The target is an AsmA-like C-terminal domain-containing protein from Sphingobacteriaceae.

Target sequence: MENILLSGNVRWSTEAEVLNRGAVDQIGVHFSGIGPFHRHTGEITLTEKAIYMEGDTSLNFQLTELEQLFIGFDEVFPRALIKNFGLTAQPLRLQVSSGIGLLYLFIDYNGLGLTSNQLWFNSIKTVLSEYDG

Starting minibinder: MLSLEDAGGVLIILLRTSSGRRFWAEIVIDEDGTVTGRLFLRSDPTPEDAREVLEQFRRIVEELQREARRRRRRRRR

Structure prediction before any mutation:
């Protein structure tokens, strides 16, 4: 059994799901209680080897499949897709090898508009730095 | 394709060499679009790996800088 390094709640979407949003979805993220744009919800777990997301659907992958992680906004997920245009939170973006692609995550999003995304970014970075190239 | 929307962020990206070795780069993009970065190295690369990694790193930094300039031009002041 792999050791669990972090766990939390996640709201997430694939790149295609973000790109296929409608105008109602884009406006709706600015209403109280909705939170950042997302298509999926669940629990997320980081181990020393993998990330697991379980909830309305399942998605997991090994850290060796991870190709990028980014904390910030991009052309796919702009500031308009989160309440207050991202003043208090930024998406965590993961690029995973072929078949999965780009994922946009908001971990432990709370009523103050804050996330654990920076903690997760730093934790994933630490695990990656322990792999030899 | 790496792209940015409005503001900065922090990117960690995998660089692969022809030898099959994996290297990670951390690239910081500040809010004015200035791009800086550094490499994670656990062991000394071979001269060939080092040349390949630095070239990939240079290309990525240049692409991010170009995208930051293009985004500023698209935003009317």

All structures and binding effects here are computed, not measured.

## Variant 1

Binder L11 lies against target Q68 and F70, and binder R16, on the same first strand, forms a salt bridge with target E67. How does L11N with R16K fare against the starting design?

Prediction: It fares worse, so the start remains the incumbent, or best design so far. N11 hydrogen bonds to Q68 and still meets F70, but K16 has no lasting partner. A small amide probably covers the aromatic ring less well than leucine, though the lost bridge may also matter.

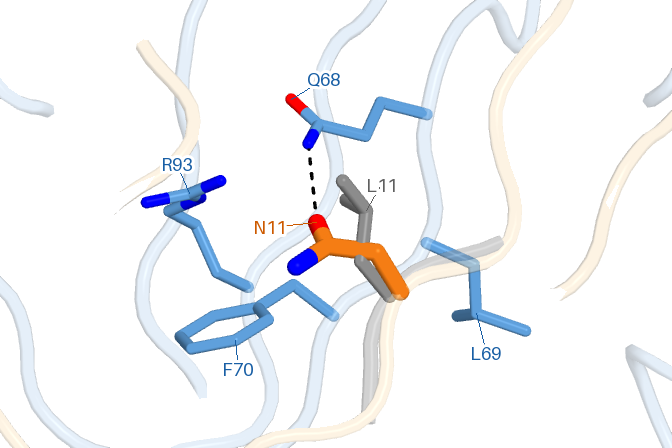
L11N, with the old side chain gray, the new one orange, and target Q68, L69, F70 and R93 blue. Here and below, any dashes link polar atoms that lie close in one sampled model; the discussion ignores those that don't recur across predictions.

## Variant 2

Binder loop residue S3 grazes target D74, E75 and R93, R16 pairs with target E67, and third-strand F40 rests on target K125. What is the verdict on S3Q, R16A and F40I?

Prediction: Neutral, with computed binding about unchanged, and the incumbent stays. Q3 and A16 make no stable contact, while I40 meets target S129. The E67 bridge seems dispensable, which casts suspicion on L11N in variant 1.

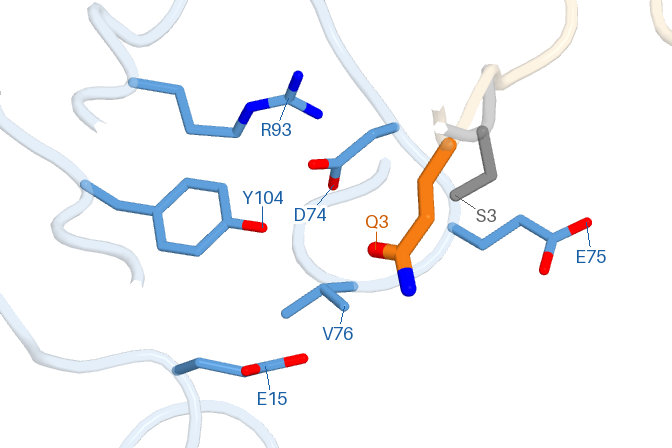
S3Q, with target residues including D74, E75 and R93.

## Variant 3

In the binder's opening loop, S3 skims target D74, E75 and R93, while L4 leans on target F70. Are S3R and L4V a good or bad idea for binding?

Prediction: Neither, really. Modelled binding holds steady, and neither is kept. R3 only brushes the two acidic residues, and V4 still reaches F70. A nearby opposite charge apparently offers little without a settled contact.

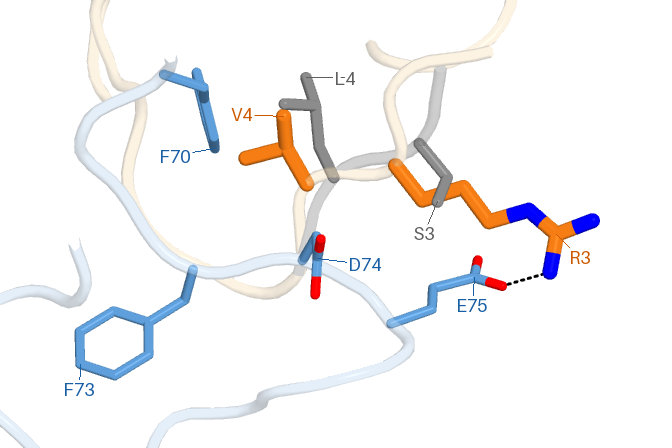
S3R and L4V near target F70, F73, D74 and E75.

## Variant 4

Binder I12, on the first strand, pairs its backbone with target L69 and nestles against target L69, F121 and K125. Binder S3 has only its glancing contacts. What happens with S3R and I12L?

Prediction: Binding is expected to improve, and both changes enter the incumbent. L12 keeps the same partners, while R3 now lies against target E75 and forms a backbone hydrogen bond with it. Binder F23 and W24 gain contact with target G133 and L66, respectively. Since S3R brought no gain in variant 3, leucine's shape may suit this largely nonpolar patch better, but neither change is tested alone.

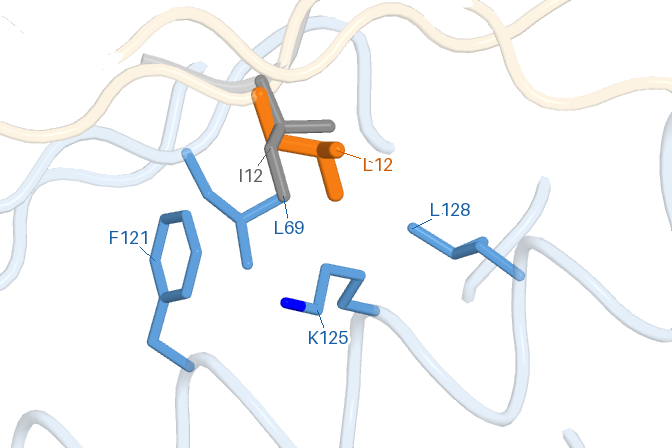
I12L among target L69, F121, K125 and L128.

## Variant 5

On the binder's first strand, V10 bonds to the backbone of target I71 and touches target F121, while I13 meets target Q68. How do V10T and I13V compare with the incumbent?

Prediction: They fare about equally and are not adopted. Both new residues preserve these contacts, plausibly because both remain branched at the beta carbon, a shape that suits strands.

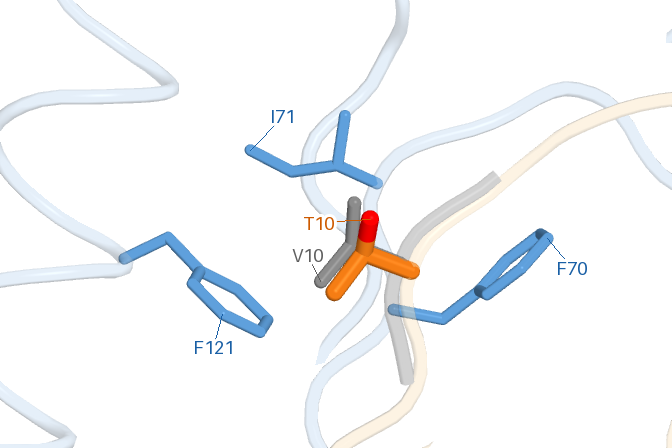
V10T beside target F70, I71 and F121.

## Variant 6

Binder loop residue D6 forms a salt bridge with target R79, and first-strand G9 grazes target F70 and I71. In a later binder loop, R42 bonds to the backbone of target E130 and lies along target E130, D132 and G133. What is the verdict on D6Q, G9W and R42Y?

Prediction: Strongly unfavourable, with far weaker computed binding, so the incumbent stands. Q6 loses the bridge, W9 meets F70, and Y42 shifts to target S129. Binder L2 and R3 also lose their hold. Removing charged side chains at two separate sites may explain the drop, as may crowding by tryptophan.

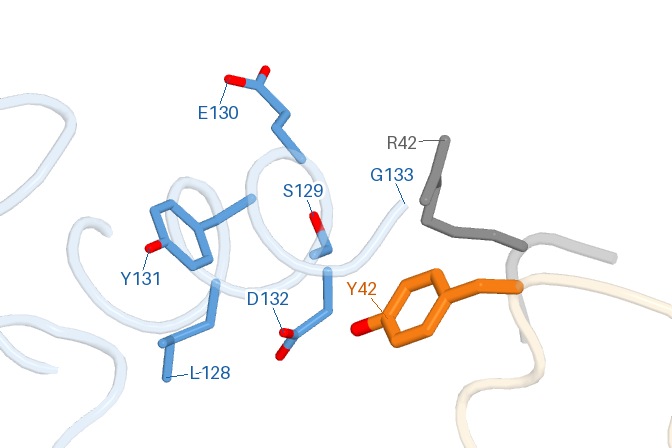
R42Y with the target stretch from L128 to G133.

## Variant 7

In the binder's loops, L2 touches target F70, D6 pairs with target R79, and R42 spans target E130, D132 and G133. Are L2I, D6E and R42H a good or bad idea?

Prediction: A bad idea, as modelled binding drops, and none is kept. E6 retains the bridge and adds target F73, but I2 leaves F70, and H42 bonds to the backbone of target S129 instead. Shorter and mostly neutral, histidine probably suits the acidic tail less well than arginine.

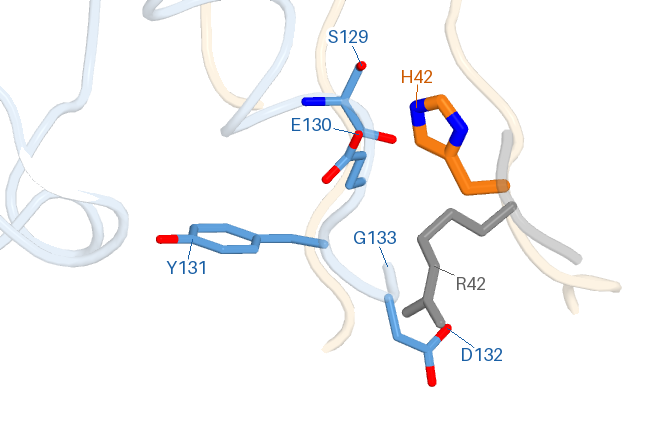
R42H alongside target S129, E130, D132 and G133.

## Variant 8

Binder loop residue E5 makes a backbone hydrogen bond with target F73 and rests against target F73, D74 and P78. Binder I13 meets target Q68, and R42 holds the target's tail. What happens with E5S, I13V and R42P?

Prediction: Binding is expected to weaken, so the incumbent stays. S5 keeps only D74, V13 still meets Q68, and P42 scarcely reaches target G133. Since variant 5 tolerates I13V, the two loop changes are the likelier causes.

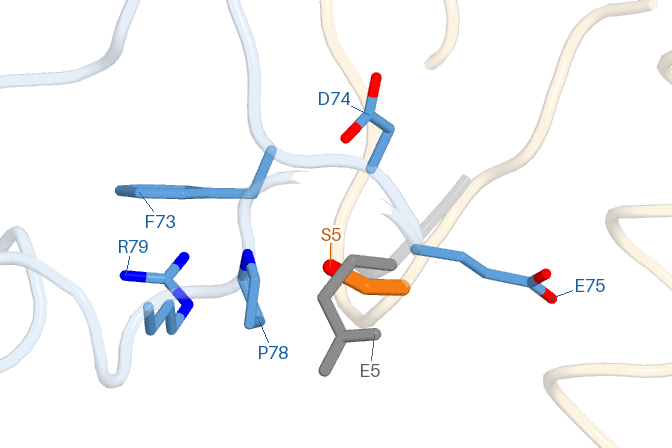
E5S near target F73, D74, E75 and P78.

## Variant 9

Binder E5 sits against target F73, D74 and P78, and binder L12 against target L69, F121 and K125. How does a variant with E5K and L12V fare?

Prediction: It fares worse and is set aside. K5 touches target D74 and E75 but loses the backbone bond to F73. V12 keeps its strand pairing, yet no longer nestles against L69. Valine may be too short, and lysine's complementary charge apparently cannot make up for the losses.

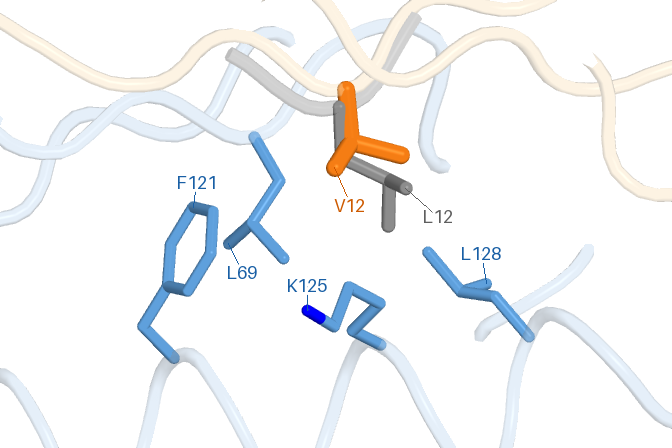
L12V amid target L69, F121, K125 and L128.

## Variant 10

Binder V10 pairs with target I71 and touches target F121, I13 meets target Q68, and second-strand D30 has no regular target partner. What is the verdict on V10I, I13V and D30E?

Prediction: Favourable. Computed binding improves, and all three changes carry forward. I10 and V13 keep the same partners, and E30 stays off the interface. A close approach between binder E67 and target E75, both acidic, disappears, but it also does so in variant 9. The contacts do not clearly explain the gain.

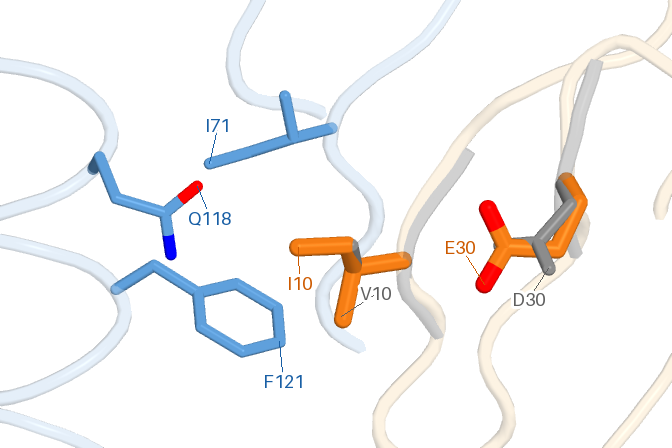
V10I and D30E, with target I71, Q118 and F121.

## Variant 11

Binder E5 holds the target loop at F73, D74 and P78, while second-strand F23 touches target G133. Are E5Y and F23T a good or bad idea?

Prediction: A bad idea, with lower expected affinity, and both are dropped. Neither new residue stays in touch with the target, and binder L2 and R3 disengage too. A bulky ring at position 5 may unsettle the opening loop, although F23T could share the blame.

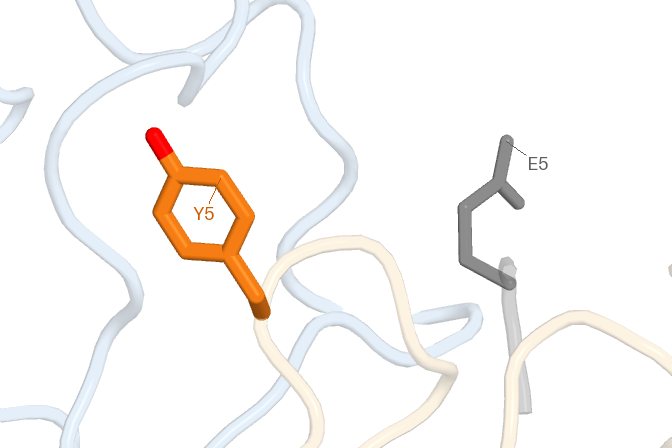
E5Y, with the old binder laid onto the new pose and no target residue near enough to draw.

## Variant 12

Binder L2 and L11 both lean on target F70, L11 also meets target Q68, and binder loop residue E31 brushes target R79. What happens with L2F, L11E and E31R?

Prediction: Modelled binding gets much weaker, and the incumbent remains. F2 moves to target Q68 and R93, E11 hydrogen bonds to Q68 while staying against F70, and R31 finds no partner. Partly burying a charge beside that ring is probably costly. As in variant 1, a new hydrogen bond at position 11 does not rescue the design.

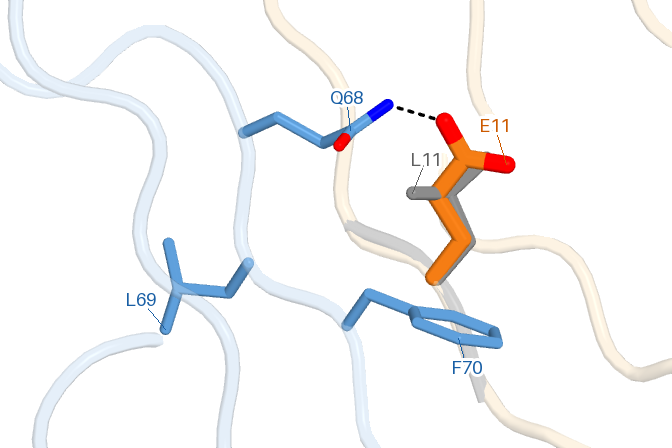
L11E next to target Q68, L69 and F70.

## Variant 13

In the binder's opening loop, L2 touches target F70, while A7 has no persistent contact. How do L2P and A7D fare against the incumbent?

Prediction: They fare worse and are not kept. P2 still meets F70, and D7 gains a salt bridge with target R79. However, binder E5 loses its backbone bond to target F73, and binder R21 and R22 lose contacts with the target's tail. The new bridge may come at the price of a shifted loop.

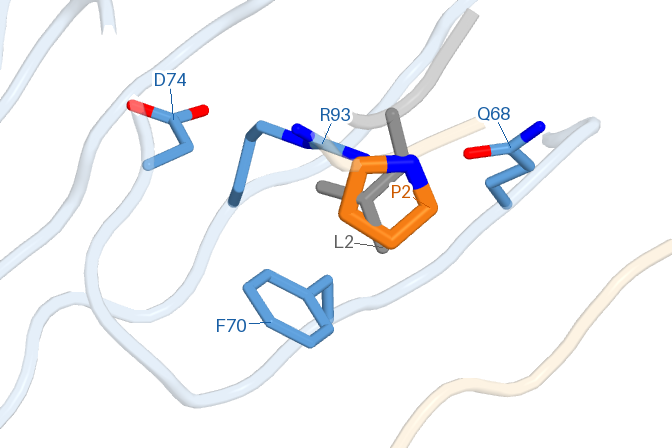
L2P with target Q68, F70, D74 and R93.

## Variant 14

Binder L2 rests on target F70, I10 engages target I71 and F121, and binder loop residue D44 has no settled partner. What is the verdict on L2P, I10V and D44S?

Prediction: Neutral. Expected binding is about the same, so the incumbent stays. P2 and V10 preserve their contacts, S44 remains free, and binder S43 gains hydrogen bonding to target G133. Proline seems tolerable here, pointing toward A7D in variant 13, unless the new bonding masks a cost.

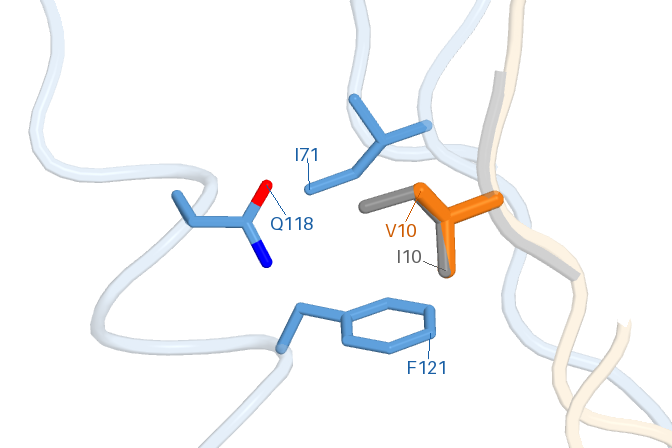
I10V beside target I71, Q118 and F121.

## Variant 15

Binder R16 now only skims target E67. Second-strand W24 covers target L66, E67, L128 and D132, hydrogen bonding to the last, and binder R42 spans target E130, D132 and G133. Are R16Y, W24V and R42K a good or bad idea?

Prediction: A bad idea, as computed binding falls sharply, and none is adopted. Y16 bonds to the backbone of target T64, but V24 keeps only L128, and K42 touches only E130, without the hydrogen bond. Valine probably cannot replace tryptophan's broad surface, and charge alone may not substitute for arginine's forked hydrogen-bonding group.

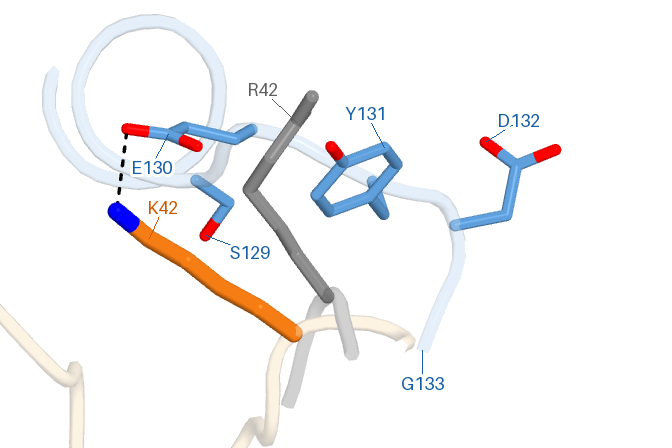
R42K with the target stretch from S129 to G133.

## Variant 16

Binder L4 leans on target F70, I10 engages target I71 and F121, and R42 lies along target E130, D132 and G133. What happens with L4V, I10T and R42P?

Prediction: Binding is expected to weaken, and the incumbent is retained. V4 and T10 keep their partners, but P42 touches only G133, and binder R21 and R22 lose their hydrogen bonds to it. Variants 3 and 5 tolerate V4 and T10, so R42P is the likeliest cause.

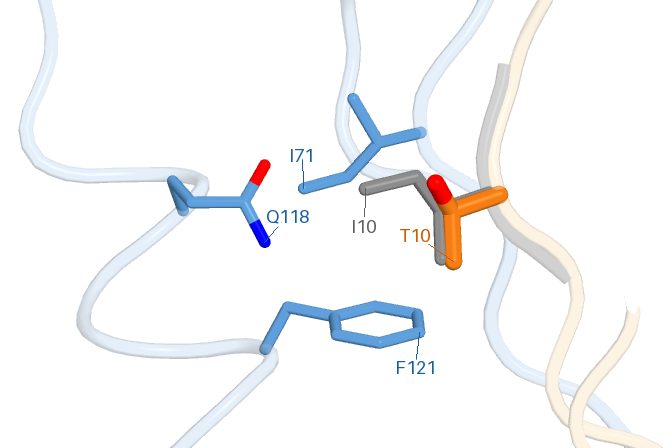
I10T near target I71, Q118 and F121.

## What the target wants

The best design is variant 10, which carries S3R, V10I, I12L, I13V and D30E and is predicted to bind far better than the start.

Final sequence: MLRLEDAGGILLVLLRTSSGRRFWAEIVIEEDGTVTGRLFLRSDPTPEDAREVLEQFRRIVEELQREARRRRRRRRR

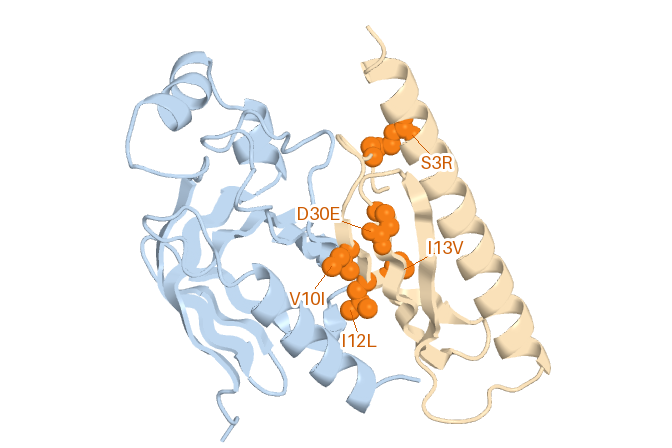
The final complex, with the target pale blue, the binder pale orange, and side chains that differ from the start as orange spheres.

The predictions favour a binder strand whose positions 10, 12 and 14 pair with the backbone of target I71, L69 and E67. Because the changes come in groups, side-chain preferences are inferences. Leucine appears best at 11, against target F70, and at 12, against target L69, F121 and K125. Position 10 accepts isoleucine, valine or threonine, and 13 accepts isoleucine or valine.

Around that strand, the predictions favour binder E5 against the target's F73 loop, an acid at 6 facing target R79, the broad ring of W24 over target L66, L128 and D132, and R42 along the acidic tail. Every variant replacing binder E5, L11 or R42 is predicted to bind more weakly. The predictions also caution against a bulky residue at 9, aspartate at 7, and smaller side chains at 12 or 24. A new hydrogen bond or salt bridge seems a poor trade when it disturbs existing packing or backbone pairing.